# Fitting a nanobody to the strands of MORN repeat containing 2

A surface built from β-strands offers a binder few obvious handholds. At this site on MORN repeat containing 2, from jawed vertebrates, nonpolar side chains lay among glycines and charges of both signs. The chemical problem was to cover the nonpolar parts closely without stranding a charge or polar group away from water. The structures and every effect on binding described here came from computation, not experiment.

Target sequence: NQVAVCAELLFLSLQATELAAQGESQSSENLSSTPVSTPEVFKINFIFPNGDKYDGDCTRTSSGIFERNGIGIHTTPNGIVYTGSWKDDKMNGFGRLEHFSGAVYEGNFKDNMFHGLGTYTFPTGAKYTGNFNENRVEGEGQYTDIHGLEWCGNFHFTAAPGLRLKLHM

Starting nanobody (VHH): QVQLQESGGGLVQAGGSLRLSCAASGNISSFLIVGWYRQAPGKEREFVAGIMSSGTYYADSVKGRFTISRDNAKNTVYLQMNSLKPEDTAVYYCAASLRSRPRFYWGQGTQVTVSS

This is the structural model for those sequences.
């Protein structure tokens, strides 16, 4: 069901947005310093008030605010996990977002959104691989059903008319 | 405790090839993510290539030239680098995370120098 597939993709992307926003609200440290050079990257293991945890690279902005920057892992108490790259306190670059239901997105992120090449794995084990633009599927892609059969087609947000079985000879 | 050790770096002329290896002390089939990152002098560390259960992923700057792969029997991840450019000069790091523990482990790095 192409409609249900797209709805599930939107759900996980909303979880990613909420996870990143949590970090932004908790990034401040009250230090009055104004460094004039590139921020130094350092490792941190931080527990947020809501129980979220970040283990990874951080930088300090010129105003003294800590931002997730580099590579790191953000975990919620209920088992949502982002593993990958961060830029300016946002999920950006290569990463993996996992929901406790078994839904997983692996691929590229831009500013907290699924972007570029990625693979969405459903809790059932079915997969969609293709391009994402601001959390939406667009263009050529491949759906792998629970039986391992591969279907190719053109995907647009909520629809994938005319999927074709991919044959290997 | 996971330990990663890179090897295969060195000096190579532009257009040449190198293969980097990342040997792991644990079973790499248990790794959630394994990736290669690089850091050139005066620049931030950047992603190069990664492997996850869904497949392989590449930075735009290396796509079509570099190939990441893994050999579970040898407990090793490889980065085949072809058509090397002076801009590829950097220290290359292997990094991995485990399914059971959400933490990245890093190797010590291996220098790659591409001369013009």

Residues are numbered sequentially along each chain, not by an antibody scheme. In the starting model, the binder's CDR2 loop lay against target Phe94 and Glu106, CDR3 covered target Ile71 and Ile73, and CDR1 sat between them. Every mutation was in the binder, and each variant was built on, and compared with, the best design so far.

## Pro102Val

Binder Pro102, in CDR3, rested against target Ile73. The Pro102Val variant was predicted to be better able to bind, and it was carried forward.

Valine only grazed target Asp55 and Ile73, so the benefit probably arose elsewhere. Binder Arg101 formed a salt bridge with target Glu98, although it also replaced binder Arg99 as the like charge near target Arg96. Removing proline's backbone constraint may have allowed this rearrangement.

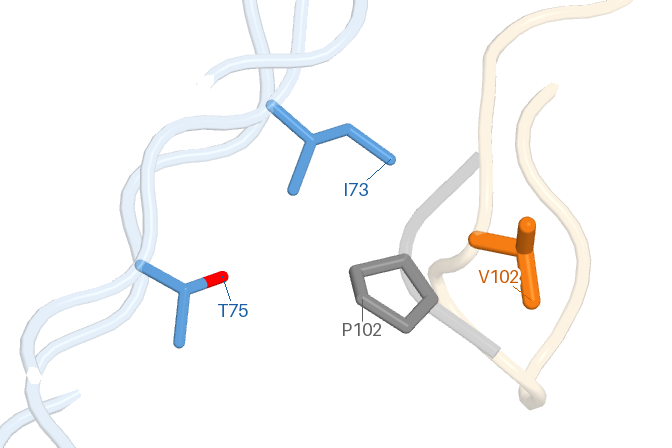
Pro102Val near target Ile73 and Thr75, with the old side chain gray, the new one orange and target residues blue. Dashes in these pictures mark polar contacts in a single prediction; only those that persist from model to model count as bonds in the text.

## Ile51Trp

Binder Ile51, in CDR2, made only glancing contact with target Phe94. Predicted binding with Ile51Trp improved, and the tryptophan was kept.

The larger side chain was just as marginal a partner for Phe94, so the contacts did not explain the gain.

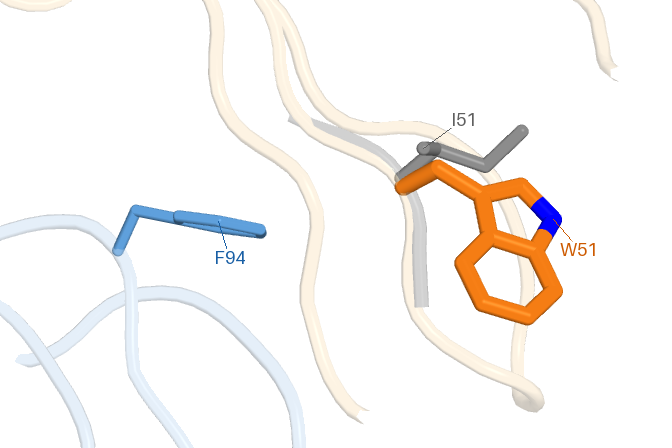
Ile51Trp beside target Phe94.

## Phe104Arg

Binder Phe104, in CDR3, lay across target Ile71, Gly72, Ile73, Thr83 and Gly84. In the model, Phe104Arg appeared to compromise binding severely, and it was dropped.

The complex could not be placed reliably. Glycines leave backbone exposed, and a flat ring can settle over them between neighboring side chains. A flexible, charged arginine probably could not reproduce that fit.

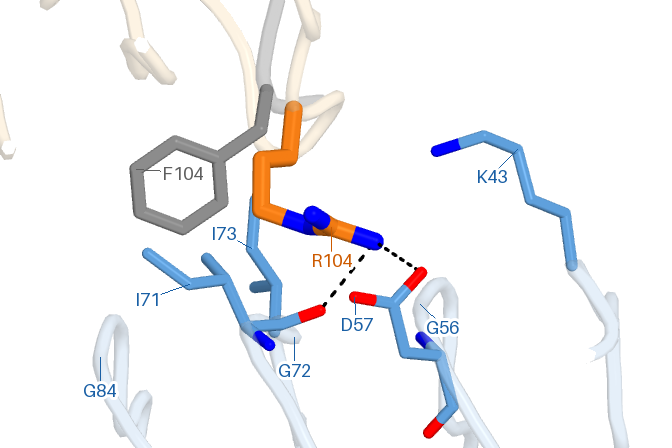
Phe104Arg among target residues including Lys43, Ile71, Gly72, Ile73 and Gly84.

## Ile33Phe

Binder Ile33, in CDR1, touched target Thr83 and Phe94. Assessed against the target, Ile33Phe gave a large loss in predicted affinity and was not kept.

The ring met target Ile71 and Phe94 but left Thr83. Binder Tyr37 gained a hydrogen bond to target Ser85, while binder Ser53 and Ser54 lost hydrogen bonds to target Glu106, and binder Phe104 left Gly84. Binder Glu44 also approached the like-charged target Asp88. In this setting, the extra bulk seemed to unsettle its neighbors.

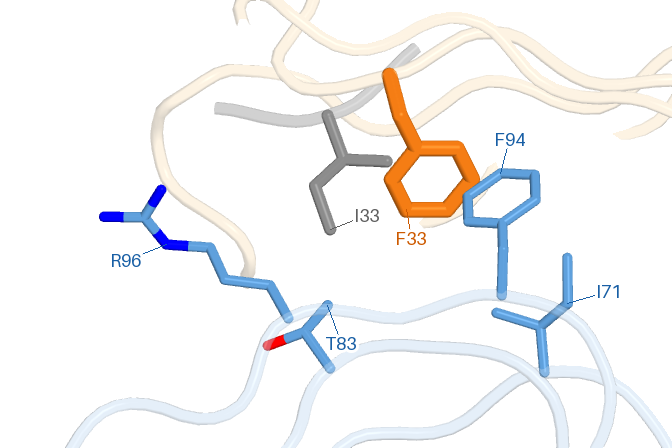
Ile33Phe with target Ile71, Thr83, Phe94 and Arg96.

## Ser53Arg and Phe104Val

Binder Ser53, in CDR2, hydrogen-bonded to target Glu106, while binder Phe104 covered the patch around Gly72. Introduced together, Ser53Arg and Phe104Val greatly impaired modelled binding, and neither was retained.

Arg53 found no stable partner despite the nearby glutamate, and binder Ser54 lost its backbone hydrogen bond to Glu106. Val104 reached only target Ile71. A small side chain plausibly left the patch uncovered, but the two mutations' effects could not be separated.

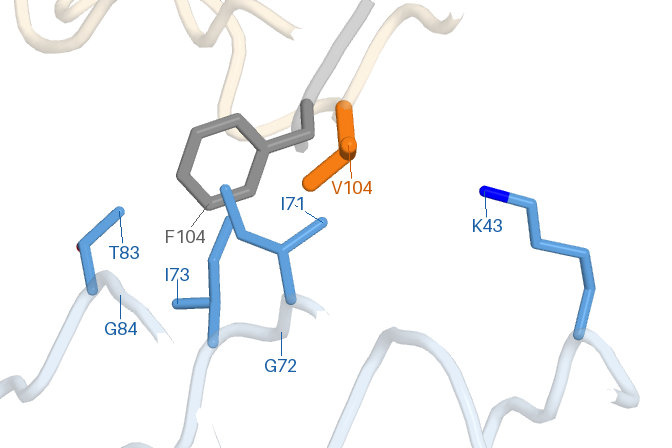
Phe104Val with target residues including Ile71, Gly72, Ile73, Thr83 and Gly84.

## Val102Arg

Binder Val102 leaned on target Ile73 in the best design so far. The Val102Arg variant was expected to bind more strongly, and it became the new best.

Arginine lay along target Val81 and formed a salt bridge with Glu98. Its length probably suited this edge of the site, where the hydrocarbon stem could meet nonpolar surface while the tip reached an acid.

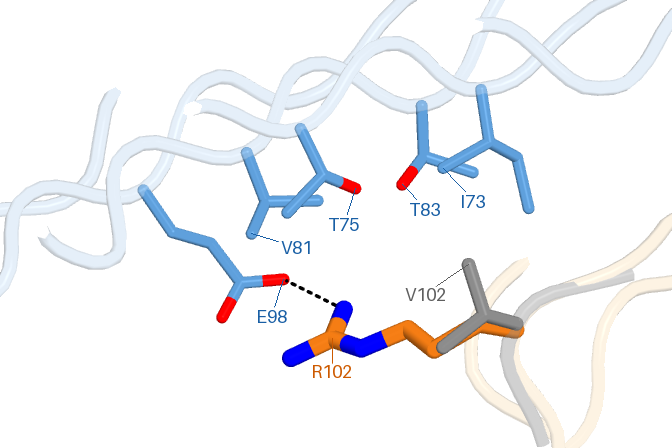
Val102Arg with target Ile73, Thr75, Val81, Thr83 and Glu98.

## Ile33Phe with Arg102 present

Binder Ile33 now contacted target Thr83, Phe94 and Arg96. Computed binding with Ile33Phe held about level, and isoleucine stayed.

This time the ring spanned target Ile71, Thr83, Gly84 and Phe94, and binder Leu32 also reached Thr83. The broader coverage may have offset losses, including the hydrogen bond from binder Ser53 to target Glu106. Only position 102 differed from the earlier attempt, so the mutation's predicted cost depended on another loop.

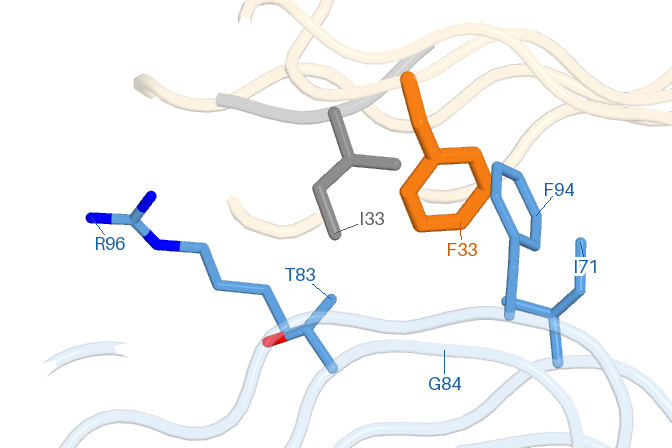
Ile33Phe with target Ile71, Thr83, Gly84, Phe94 and Arg96.

## Met52Leu

Binder Met52, in CDR2, stretched over target Phe94, Gly95, Arg96 and Glu106. According to the prediction, Met52Leu weakened binding, and it was set aside.

Leucine kept Phe94 and Glu106 but lost Gly95 and Arg96. Shorter and branched, it apparently could not follow the surface as far as methionine did in this pose.

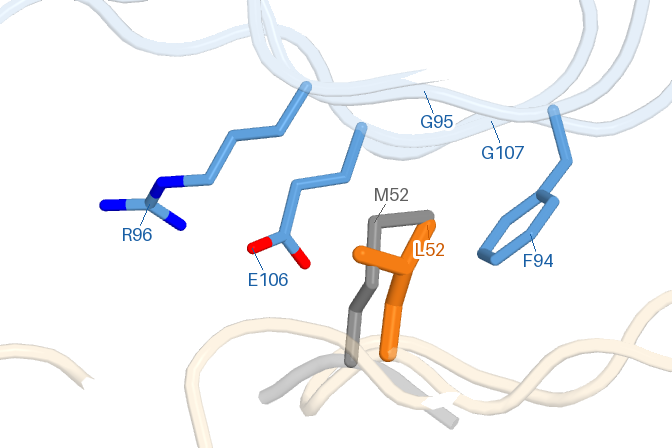
Met52Leu with target Phe94, Gly95, Arg96, Glu106 and Gly107.

## Ser53Asp

Binder Ser53 still hydrogen-bonded to target Glu106. Variant Ser53Asp showed essentially no change in predicted affinity and was not adopted.

Asp53 made a backbone hydrogen bond to Glu106, and binder Tyr57 gained contact with the same residue. These gains may have balanced the repulsion between the neighboring carboxylates.

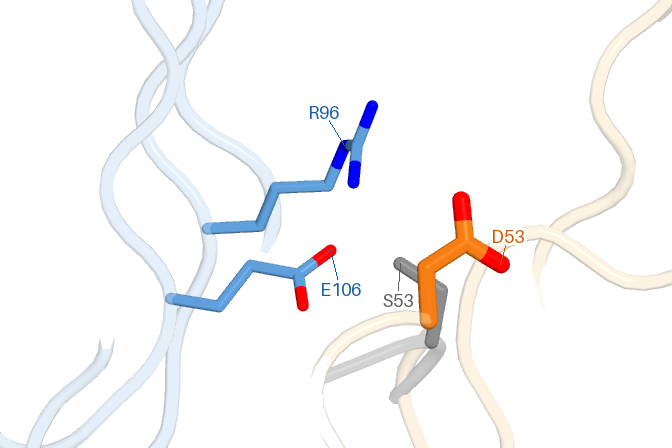
Ser53Asp near target Arg96 and Glu106.

## Ile33Phe and Ser53Asp

Binder Ile33 sat against target Thr83, Phe94 and Arg96, and binder Ser53 bonded to Glu106. Placed together in the best design so far, Ile33Phe and Ser53Asp boosted predicted binding, and both were carried forward.

Phe33 covered target Ile71, Thr83, Gly84 and Phe94, taking over Thr83 and Gly84 from binder Phe104. Asp53 only brushed Glu106. Each mutation alone had been about neutral in this background, so the gain belonged to the pair. Perhaps Phe33 drew position 53 away from Glu106, making an acid easier to accommodate, but the contacts gave no clear explanation.

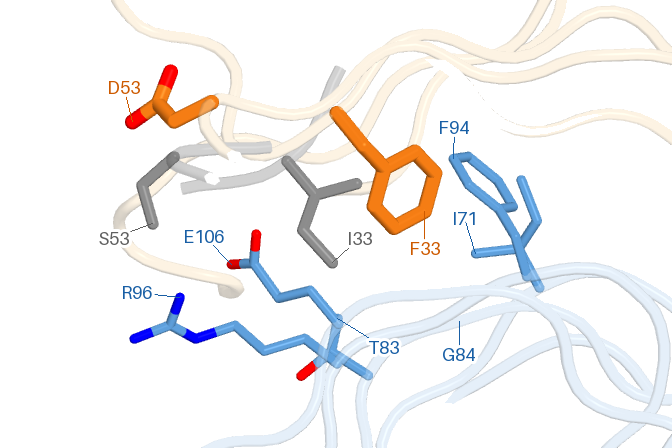
Ile33Phe and Ser53Asp with target Ile71, Thr83, Gly84, Phe94, Arg96 and Glu106.

## Met52Leu with Phe33 and Asp53 present

Binder Met52 now touched target Phe94, Gly95 and Glu106, but no longer Arg96. The Met52Leu variant was predicted to be about as able to bind, and methionine remained.

Leucine preserved all those contacts. With Arg96 already out of contact, methionine's extra reach probably mattered less than before.

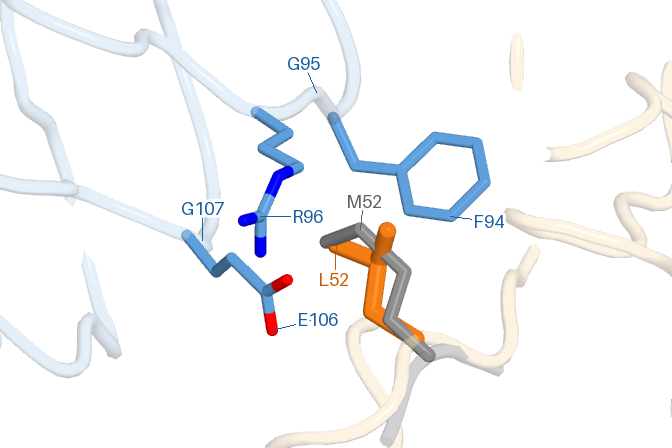
Met52Leu beside target Phe94, Gly95, Arg96, Glu106 and Gly107.

## Trp51Ile

Binder Trp51 only skimmed target Phe94. Modelled binding with Trp51Ile worsened sharply, so tryptophan was retained.

Isoleucine made no lasting target contact, and the pose shifted. Binder Phe33 lost target Ile71 and Gly84, and binder Leu32 lost Thr83, although binder Arg102 regained a salt bridge with target Glu98. Tryptophan may therefore have acted as a brace, positioning the residues that did touch the target.

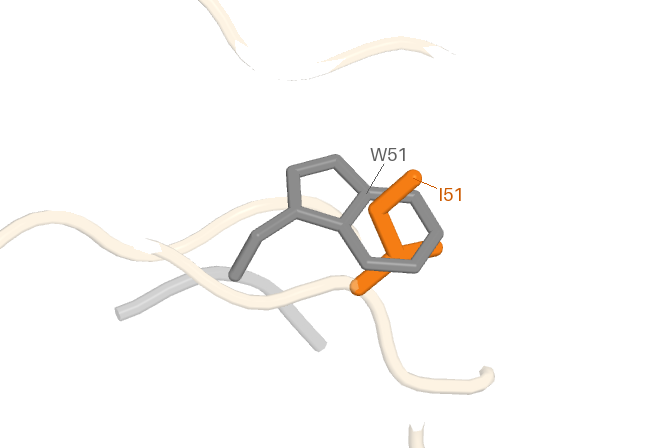
Trp51Ile, with no target residue near enough to be drawn.

## Met52Asn

Binder Met52 lay over target Phe94, Gly95 and Glu106. In the calculation, Met52Asn appeared to damage binding badly, and it was rejected.

No dependable pose emerged. Since leucine had been tolerated in the same background, the likely problem was polarity: an amide is costly to strip of water and a poor partner for this largely nonpolar spot.

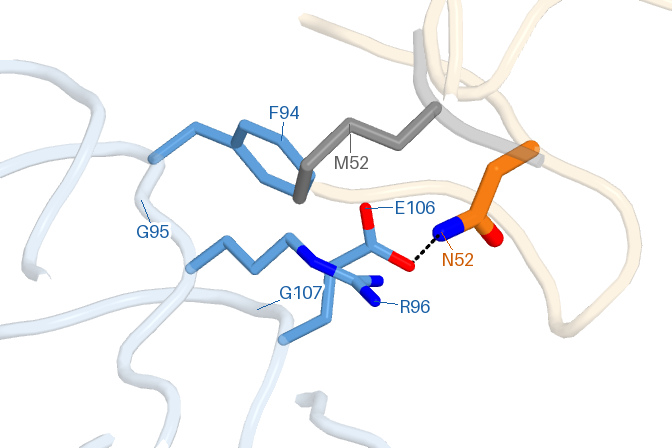
Met52Asn with target Phe94, Gly95, Arg96, Glu106 and Gly107.

## Phe33Tyr

Binder Phe33 bridged target Ile71, Thr83, Gly84 and Phe94. Variant Phe33Tyr brought a loss in computed affinity and was discarded.

Tyrosine lost Ile71, while binder Leu32 left Thr83 and binder Phe47 left Gly93. Binder Asp53 gained a salt bridge with target Arg96 but also neared the like-charged Glu106. The added hydroxyl probably displaced the ring from its nonpolar seat.

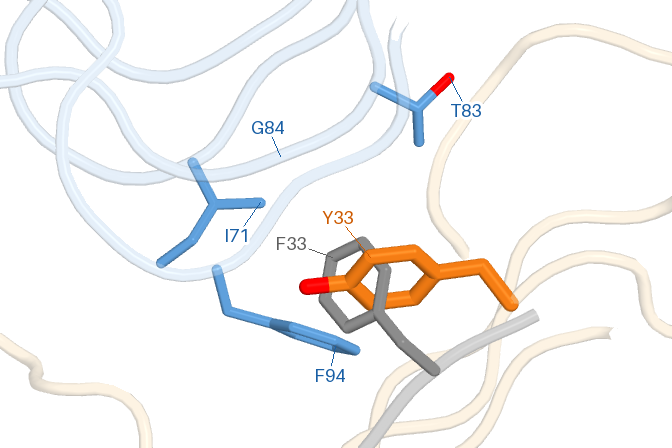
Phe33Tyr with target Ile71, Thr83, Gly84 and Phe94.

## Tyr57Ser

Binder Tyr57, in CDR2, nestled against target Phe94, Glu106, Gly107, Asn108 and Leu117, and hydrogen-bonded to Thr119 and the Glu106 backbone. Swapped into the best design so far, Tyr57Ser drastically impaired predicted binding and was not kept.

The model gave no trustworthy arrangement of the complex. Serine retained a hydroxyl, but presumably lacked both the ring's surface and the reach to make the same bonds.

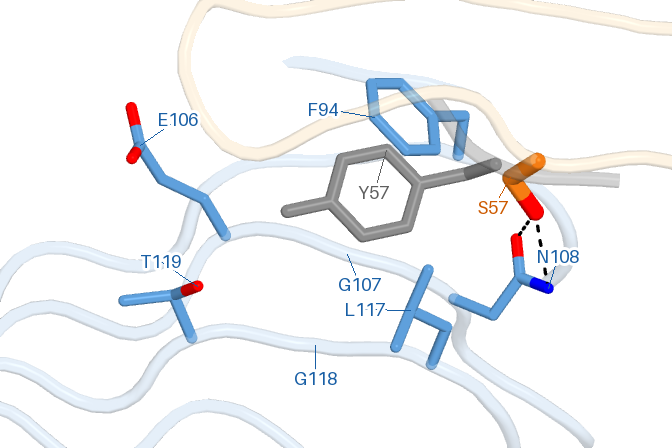
Tyr57Ser among target residues including Phe94, Glu106, Asn108, Leu117 and Thr119.

## Arg101Ser

Binder Arg101, in CDR3, lay along target Ile73 and Thr83, paired with Glu98 and sat near the like-charged Arg96. The Arg101Ser variant was expected to bind about equally well, and Arg101 stayed.

Serine had no consistent target contact, but binder Arg102 moved in, touching Ile73, hydrogen-bonding to Thr83 and approaching Arg96. The neighboring arginine seemed able to stand in for the missing one.

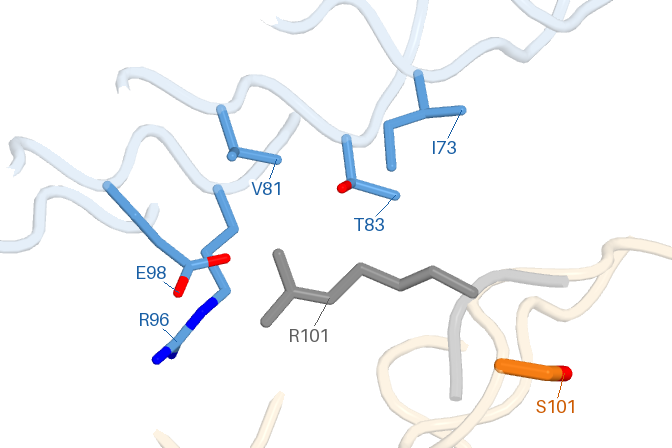
Arg101Ser with target Ile73, Val81, Thr83, Arg96 and Glu98.

## Met52Leu and Phe104Arg

Binder Met52 contacted target Phe94, Gly95 and Glu106, and binder Phe104 covered Ile71, Gly72 and Ile73. Predicted binding with Met52Leu and Phe104Arg fell steeply, and the pair was dropped.

The complex could not be modelled with confidence. Met52Leu alone had been neutral in this background, and Phe104Arg alone had been very damaging earlier, so the arginine was the likely cause.

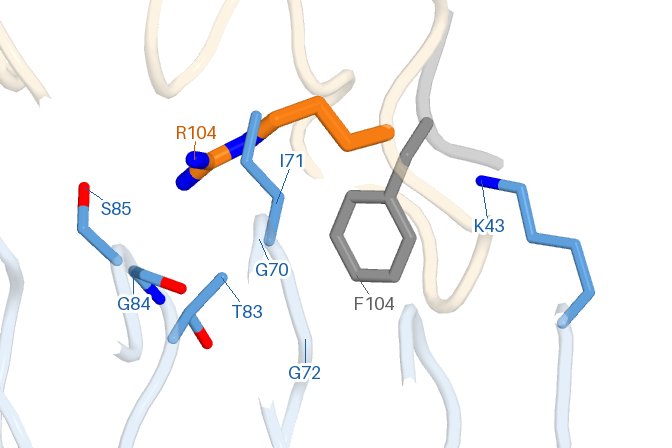
Phe104Arg, overlaid on the earlier design's pose, with target residues including Lys43, Ile71, Gly72 and Thr83.

## The resulting design

The best design overall carried Ile33Phe, Ile51Trp, Ser53Asp and Pro102Arg. It was predicted to bind far better than the starting nanobody, with a confidently modelled interface.

Final sequence: QVQLQESGGGLVQAGGSLRLSCAASGNISSFLFVGWYRQAPGKEREFVAGWMDSGTYYADSVKGRFTISRDNAKNTVYLQMNSLKPEDTAVYYCAASLRSRRRFYWGQGTQVTVSS

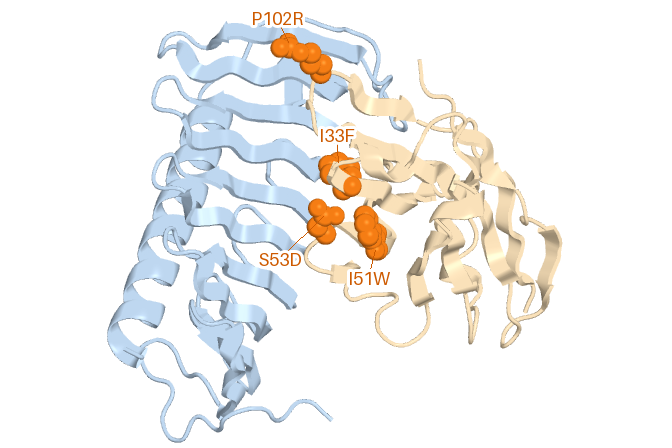
The whole final complex, with the target pale blue, the binder pale orange and side chains that differ from the start as orange spheres.

## What this target wants from a binder

The predictions favored aromatic rings over the target's glycine-rich strands: binder Phe104 on Ile71, Gly72 and Ile73, and binder Tyr57 between Phe94 and Leu117. Binder Phe33 usefully spanned Ile71 to Phe94, but only in company with Asp53. Position 52 called for a nonpolar side chain over target Phe94 and Gly95, most reliably methionine, and position 51 for tryptophan, probably as support.

Around this core, the models favored a CDR3 arginine near target Ile73 and Glu98, with binder positions 101 and 102 partly interchangeable. Binder Ser54 bonded to target Glu106, and framework Tyr37, Phe47 and Trp106 extended the contact surface, though none of these was mutated.

The predictions argued against arginine at binder position 104, serine at 57, asparagine at 52, isoleucine at 51 and tyrosine at 33. They also favored judging mutations in context, since the same substitution could be costly, neutral or helpful depending on the rest of the binder.